Biochemist: The target is the DUF4166 domain-containing protein from Sphaerisporangium, and the binder is a 72-residue minibinder.

Target sequence: MSQESEDWMRRFHLGDETVAGTGELSVRRGAGPLAGVLCALLRLPRTGDCVPVRVVVHRRPARRAGHTGPPPLVEHWVRDIGGHRLTTTQVRTGPHGRERHGLLLVHTRTTATPGEVTVTQERAVLGAGPLAIPLPARAAPQASARAWTTSGADVRFRIEVRVALPVIGPLLSYSGHLDEAGA

Starting binder sequence: DFEEVIRRNREEAKGLSPEDRDLFERIAAFAERYYQKAEDSDDDDDEDEHLAKTAFLLYRLVFRILVALANN

Modelled complex:
Amino acid sequence: MSQESEDWMRRFHLGDETVAGTGELSVRRGAGPLAGVLCALLRLPRTGDCVPVRVVVHRRPARRAGHTGPPPLVEHWVRDIGGHRLTTTQVRTGPHGRERHGLLLVHTRTTATPGEVTVTQERAVLGAGPLAIPLPARAAPQASARAWTTSGADVRFRIEVRVALPVIGPLLSYSGHLDEAGA
Amino acid sequence: DFEEVIRRNREEAKGLSPEDRDLFERIAAFAERYYQKAEDSDDDDDEDEHLAKTAFLLYRLVFRILVALANN
């Protein structure tokens, strides 16, 4: 049971096949009107308890020939959180990811141990191409995610995601669980 | 208004470090490019307008953060 959950959690985050999960989240937007306006403009989910979630991660190898070693994976993350749909495109090469969130490109690192996967933001870039502006940490959003298995639990793994801004504080957090689903 | 906000903020930006002033100017120019793109396009859908609003919001947010840090 726990090894199957650990294996599925790793395949969900670091695998090369399409996967799907369903579960429930507790969602919290940051306090105050600035966080609310930012979340609304960025089309982020609303505060709520027991919010149903479905996540599908579609994966295919990138078509860029010429790399030595494993090709990057293009991932389309389709999240349905309480009827609110979010789709992001990202490119992952092993533990390194690049996630596009509108005008913001977030470089991530995924670290895995038995029973826990952590995704941390390494840096953020505003825009794309030669005119892109790397943001220093003091002016960039701070995002992180954890997933972990719980011994004896009837769910595959639990998750926690936090997004905050320097000075301003928390923007969005959510936590809950995911189970295997059909893709 | 957009351009006027940037001009007014430039006075406040004088209190920032050289590195943060450079960041301010680069993000302001970034937002100006999206604003100009949205103004020049008659046939684009609302996506160009949304990107311009988002770029301007990000510019204002980053500027407020930099000023708050400079005043600490």
């Amino acid at each position: 049971m726990s090894q199957e959950s650990e294996d599925w959690m790793r395949r969900f985050h670091l695998g090369d096949e399409t996967v799907a999960g369903t579960g429930e989240l507790s969602v919290r937007r940051g306090a105050g009107p600035l966080a609310g306006v930012l979340c609304a403009l960025l089309r982020l989910p609303r505060t709520g308890d027991c919010v149903p979630v479905r996540v599908v991660v579609h994966r295919r190898p990138a078509r860029r020939a010429g790399h030595t070693g494993p090709p990057p994976l293009v991932e389309h993350w389709v999240r349905d959180i309480g009827g609110h749909r979010l789709t992001t495109t990202q490119v992952r090469t092993g533990p390194h990811g690049r996630e596009r969130h509108g005008l913001l490109l977030v470089h991530t690192r995924t670290t895995a141990t038995p029973g826990e996967v952590t995704v941390t933001q390494e840096r953020a870039v505003l825009g794309a191409g030669p005119l892109a502006i790397p943001l220093p940490a003091r002016a960039a959003p701070q995002a992180s995610a954890r997933a972990w298995t719980t011994s004896g639990a009837d769910v595959r793994f639990r998750i926690e995601v936090r997004v905050a801004l320097p000075v301003i504080g928390p923007l969005l957090s959510y936590s809950g669980h995911l189970d295997e689903a059909g893709a | 208004d957009f351009e006027e906000v940037i001009r007014r903020n430039r006075e406040e930006a004088k209190g920032l470090s050289p590195e943060d002033r450079d960041l301010f100017e680069r993000i302001a120019a970034f937002a100006e490019r999206y604003y100009q793109k949205a103004e020049d396009s008659d046939d684009d859908d609302d996506e160009d307008e949304h990107l311009a609003k988002t770029a301007f919001l990000l510019y204002r947010l980053v500027f407020r953060i930099l000023v708050a840090l400079a005043n600490n």

Structural biologist: Everything we discuss is computed, not measured: the structures are models, and a change in binding means a change in how confidently a prediction model scores the interface for each variant.

Biochemist: The first round makes two mutations in the binder, Y34F on helix 2 and H50Y on helix 3. How does the pair fare?

Structural biologist: Y34F with H50Y ranks lower than the starting design, which stays the template. In the template, Y34 lies against the target's L103 and H50 against its L41. F34 keeps the L103 contact, while Y50 hydrogen-bonds to the backbone of L41 and rests on R43. With contacts kept or even added, the interface doesn't explain the drop, and the pair can't be split.

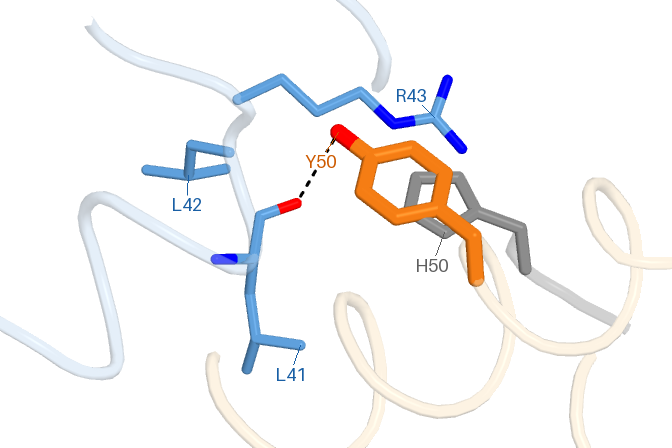
Close-up of H50Y, with the old side chain in gray, the new one in orange and the target's L41, L42 and R43 in blue. Only one of the repeated predictions is pictured each time, with dashes for its possible hydrogen bonds; only those that persist from model to model count as bonds in the text.

Biochemist: H50Y appears again, this time with L66M, also on helix 3. What happens?

Structural biologist: Predicted binding is sharply reduced for H50Y plus L66M, and the model no longer places the binder with confidence. In the template, L66 only grazes the target's R138 and A139, so lost contact there is a poor explanation for so large a fall. Neither mutation can be blamed separately, though H50Y has now been in two losing pairs.

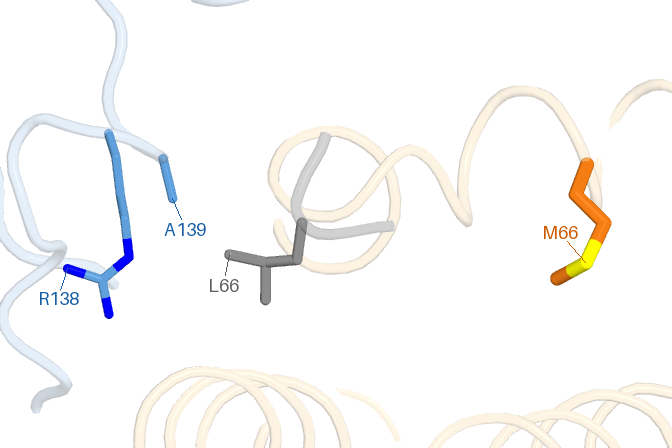
Close-up of L66M laid onto the earlier design's pose, with the target's R138 and A139.

Biochemist: Now L66Q alone, still on the starting design. Does a polar side chain suit that spot?

Structural biologist: Not according to the prediction: L66Q comes out far behind the template, again without a dependable pose. This time the mutation stands alone, so the loss belongs to it. Glutamine is about as long as leucine but polar. Since L66 has so little contact with the target, its greasy side chain may matter more for packing within the binder, though the contacts can't confirm that.

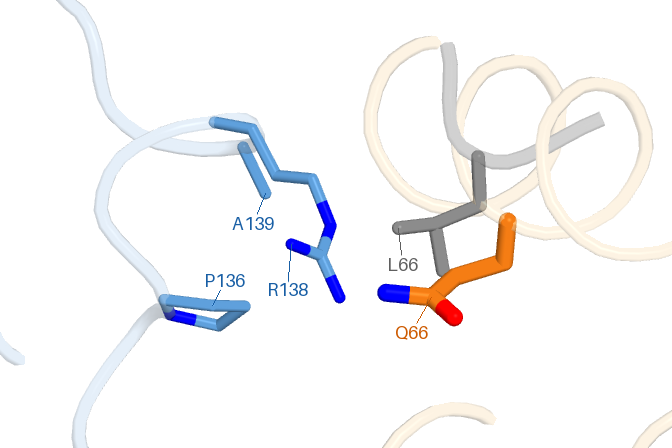
Close-up of L66Q, with the target's P136, R138 and A139.

Biochemist: The next round pairs Y34M on helix 2 with T54N on helix 3. Both template residues touch the same target leucine, don't they?

Structural biologist: They do, both resting against L103. Y34M with T54N ranks much lower than the template, and the binder's placement becomes unreliable. Methionine gives up tyrosine's aromatic ring, and asparagine is more polar than threonine, so either could plausibly weaken the packing around L103. The round doesn't say which matters.

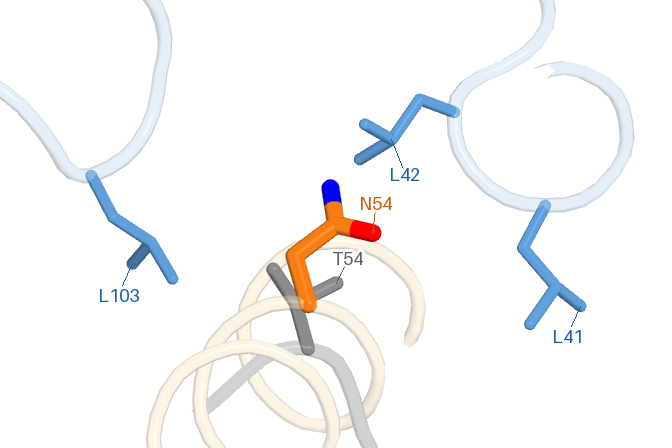
Close-up of T54N, with the target's L41, L42 and L103.

Biochemist: F30I on helix 2 and L51Q on helix 3 come next. What do those residues do beforehand?

Structural biologist: Predicted binding is heavily reduced by F30I plus L51Q. In the template, F30 reaches four target residues, L103, L126, G127 and I133, and L51 also sits against L103. Isoleucine is smaller than phenylalanine and has no ring, while glutamine brings polarity to a greasy patch. Together they probably cost hydrophobic contact, but with no trustworthy pose the shares stay unknown.

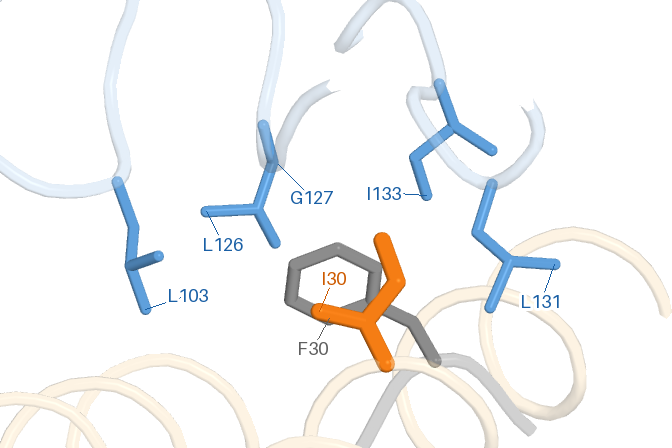
Close-up of F30I, with the target's L103, L126, G127, L131 and I133.

Biochemist: Then two neighboring acids on helix 2 change together: E19D and D20A. What is at stake?

Structural biologist: A charge pairing with the target's R138. E19D with D20A falls far behind the template, and the predicted pose is lost. Beforehand, D20 forms a salt bridge with R138 while E19 makes only slight contact with it. Alanine has no charge to offer that arginine, which is a reasonable explanation, but the shortened acid at 19 changes in the same round and could contribute.

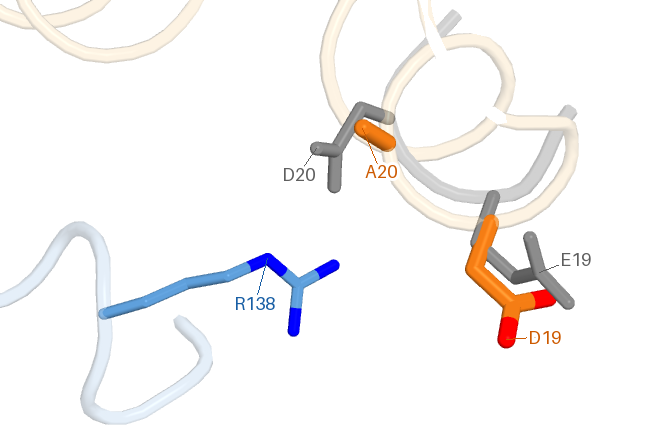
Close-up of D20A and E19D laid onto the earlier design's pose, with the target's R138.

Biochemist: R26V on helix 2 is tried with L51V on helix 3. Both new residues are valines; how do they do?

Structural biologist: R26V and L51V together rank far lower, with no reliable placement of the binder. In the template, R26 lies along the target's I133 and L51 against L103. Valine is shorter than either original residue, so reach may be lost at both places. Position 51 has now changed in two losing pairs, but never by itself.

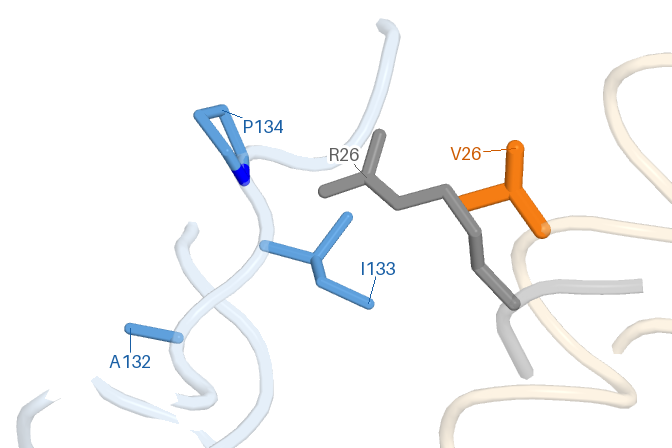
Close-up of R26V, with the target's A132, I133 and P134.

Biochemist: A single mutation on helix 3 follows: V62I. It adds just one carbon. Does that register?

Structural biologist: Yes, predicted binding is improved, and V62I becomes part of the template. V62 has only light contact with the target's A139, whereas I62 packs against L135. The slightly larger hydrophobic side chain probably fills space that valine leaves open.

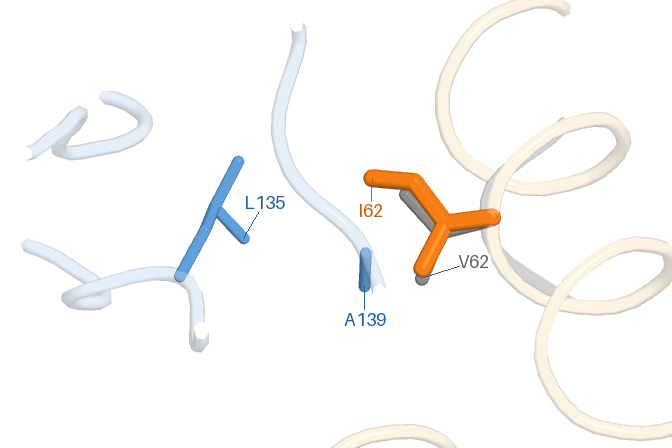
Close-up of V62I, with the target's L135 and A139.

Biochemist: On that new template, L23P goes into helix 2. What does L23 do first?

Structural biologist: It rests against the target's P136. L23P ranks far below the template, and the confident pose disappears. Proline is a poor fit inside a helix because it can't supply the usual backbone hydrogen bond, so the likely problem is damage to helix 2 itself, which carries much of the interface.

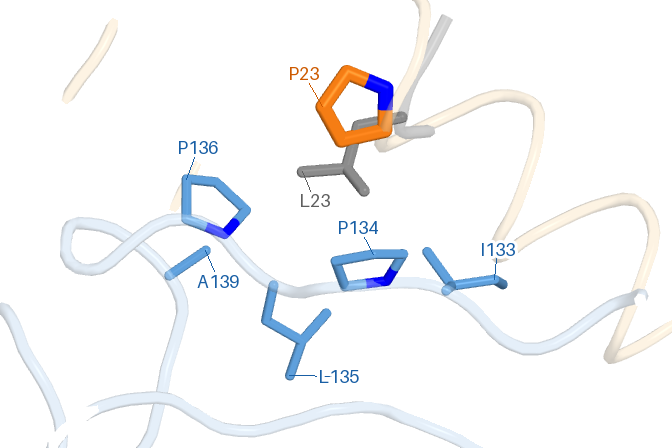
Close-up of L23P laid onto the earlier design's pose, with the target's I133, P134, L135, P136 and A139.

Biochemist: Helix 3 takes two mutations next, H50F and L61A. What are they replacing?

Structural biologist: In the current template, H50 hydrogen-bonds to the backbone of the target's L41 and also touches L41 and R43, while L61 sits against L34 and L38. H50F with L61A comes out far behind in the prediction, with no dependable pose. Phenylalanine's side chain can't make that hydrogen bond, and alanine offers much less greasy surface than leucine. Both losses are plausible causes, and they can't be separated.

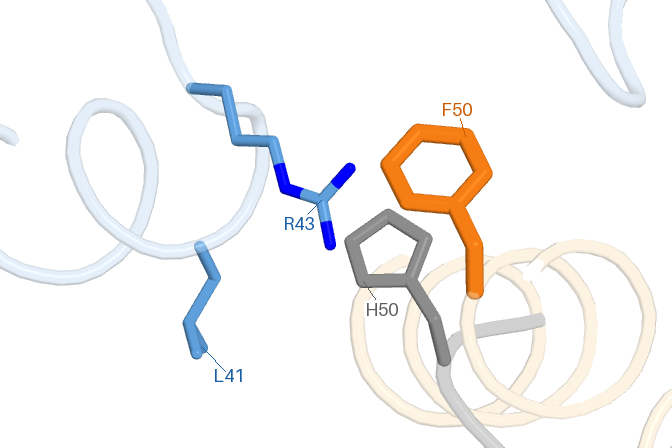
Close-up of H50F, with the target's L41 and R43.

Biochemist: R64E reverses a charge on helix 3. Does the target notice?

Structural biologist: Hardly: predicted binding is essentially unchanged, so R64E isn't carried forward. R64 has no steady contact with the target, and E64 makes only passing contact with L34 and I168. Elsewhere, the binder's L57 picks up the target's V37, without a visible benefit to the ranking. The position seems to tolerate either charge, probably because it sits at the margin of the interface.

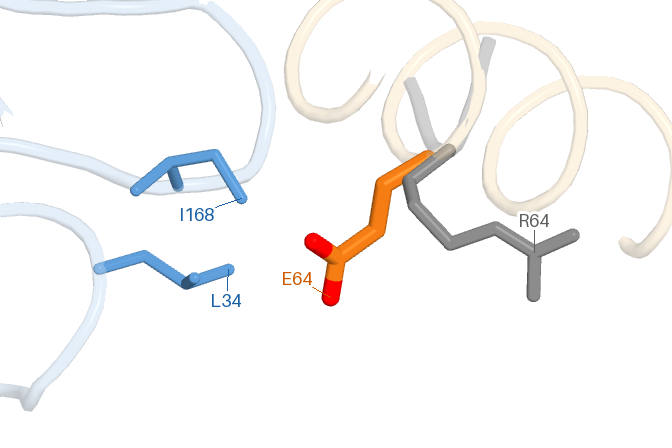
Close-up of R64E, with the target's L34 and I168.

Biochemist: Two larger side chains now go onto helix 3 together, L66F and A68M. Is there room?

Structural biologist: Probably not. L66F plus A68M ranks much lower than the template, and the model loses its confident placement. A68 sits against the target's V167, where methionine would be far bulkier, so crowding is a fair guess. At 66, phenylalanine now joins methionine and glutamine among the losing replacements, although only glutamine was tested alone.

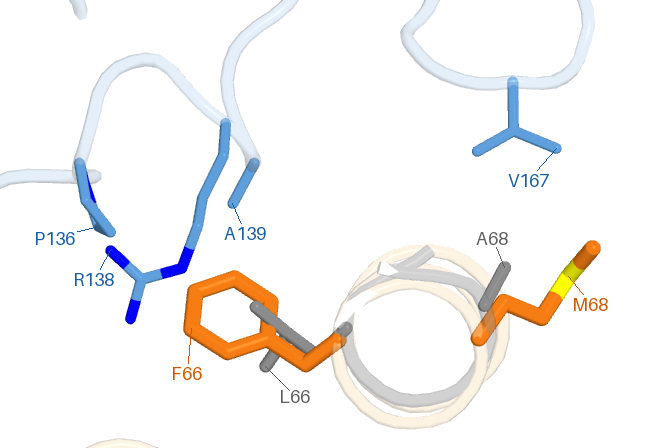
Close-up of L66F and A68M, with the target's P136, R138, A139 and V167.

Biochemist: L61V and L69Q are the next pair on helix 3. One trims a side chain, the other makes one polar. What is the result?

Structural biologist: Predicted binding is improved, and L61V and L69Q both join V62I in the template. V61 keeps the contacts with the target's L34 and L38 that L61 had. Q69 still touches R138 and V167, as L69 did, and adds a hydrogen bond to the backbone of R138. That new bond is an attractive explanation, but the mutations arrive together, and L57 also gains contact with V37.

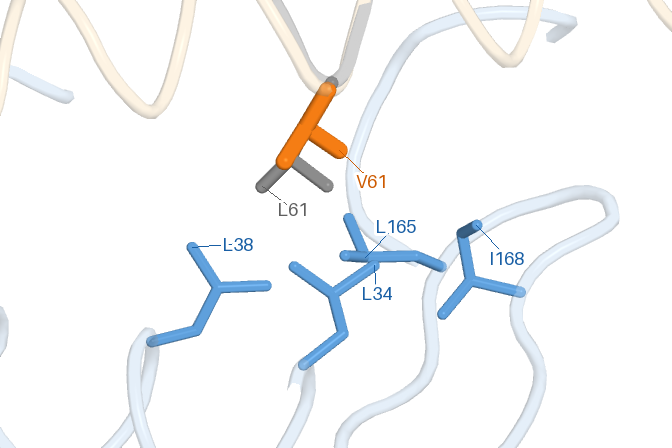
Close-up of L61V, with the target's L34, L38, L165 and I168.

Biochemist: Position 61 is then changed again, to V61G. What does valine contribute there?

Structural biologist: Quite a lot, it appears, because V61G alone sends the design far down the ranking and leaves no trustworthy pose. Glycine has no side chain to press against L34 and L38, and it also loosens helices. Either effect could account for the loss.

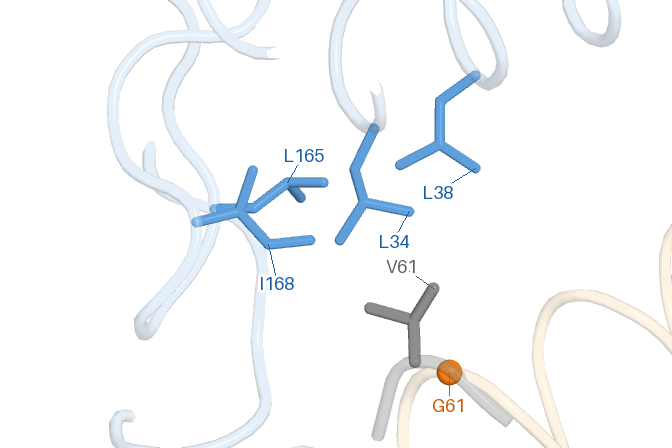
Close-up of V61G, with the target's L34, L38, L165 and I168.

Biochemist: With V61 still in place, Y35I on helix 2 and R60L on helix 3 are tried together. Do they meet the target?

Structural biologist: Neither does, before or after, yet Y35I with R60L ranks higher than the template, and both are kept. The contacts don't explain the gain. Both changes make the binder greasier, so they may help its own helices pack, but that is a guess.

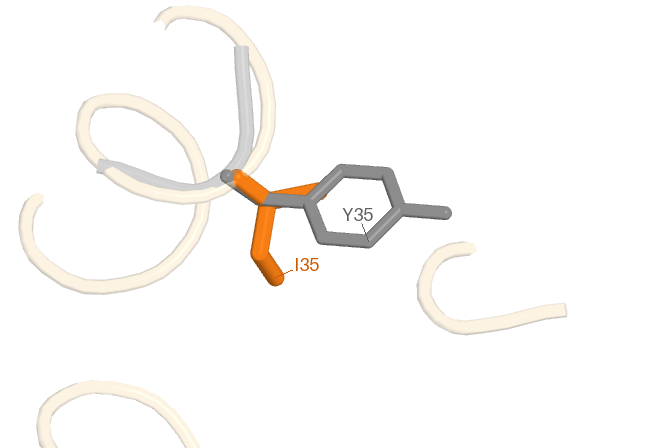
Close-up of Y35I, with no target residue close enough to be drawn.

Biochemist: And I27V on helix 2 with I65R on helix 3?

Structural biologist: That pair comes out behind, so the template stands. V27 keeps I27's contacts with the target's L126 and I133. R65 still touches P166, swaps I168 for V167 and R138, and hydrogen-bonds to the backbone of R138. Elsewhere, H50 loses its hydrogen bond to R43, L57 its contact with V37, and A68 its contact with V167. Putting a long, charged side chain in a greasy spot may disturb its surroundings, though I27V can't be excluded.

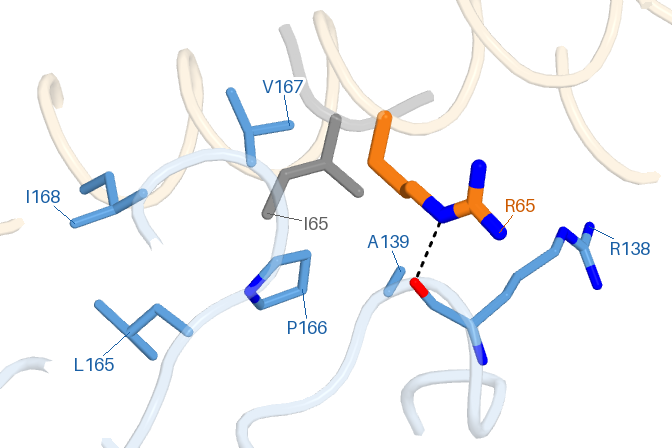
Close-up of I65R, with the target's R138, A139, L165, P166, V167 and I168.

Biochemist: Which design is best overall?

Structural biologist: The one carrying Y35I, R60L, L61V, V62I and L69Q, which ranks far ahead of the starting design in the prediction.

Final binder sequence: DFEEVIRRNREEAKGLSPEDRDLFERIAAFAERYIQKAEDSDDDDDEDEHLAKTAFLLYLVIFRILVAQANN

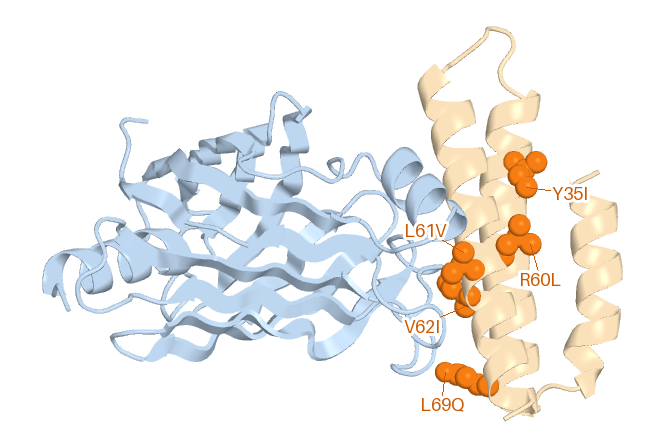
The whole final complex, with the target in pale blue, the binder in pale orange and the side chains that differ from the start as orange spheres.

Biochemist: So what does this target want from a binder?

Structural biologist: The predictions favor two helices presenting a mostly greasy face. On helix 2, L23, I27, F30 and Y34 cover P136, I133, L126 and L103 of the target. On helix 3, L51, T54 and L58 meet L103, while L57 and V61 sit against the target helix containing L34, V37, L38 and L41. I62 reaches L135, and I65 and A68 meet the loop from P166 to I168.

Biochemist: Where does polarity belong?

Structural biologist: At the edges. Acids at 19 and 20 suit R138, and E47 pairs with R43. H50 bonds to both R43 and the backbone of L41, and every replacement tried there lost, though always in company. Q69 offers a hydrogen bond to the backbone of R138.

Biochemist: And what should be avoided?

Structural biologist: The clearest warnings come from mutations tested alone: proline at 23, glycine at 61 and glutamine at 66. Position 61 accepts valine, and 62 favors isoleucine over valine. Less certain, because other changes came along, are the warnings against shrinking F30, altering L51, enlarging A68 or placing a charge at 65. Position 64 seems free to vary.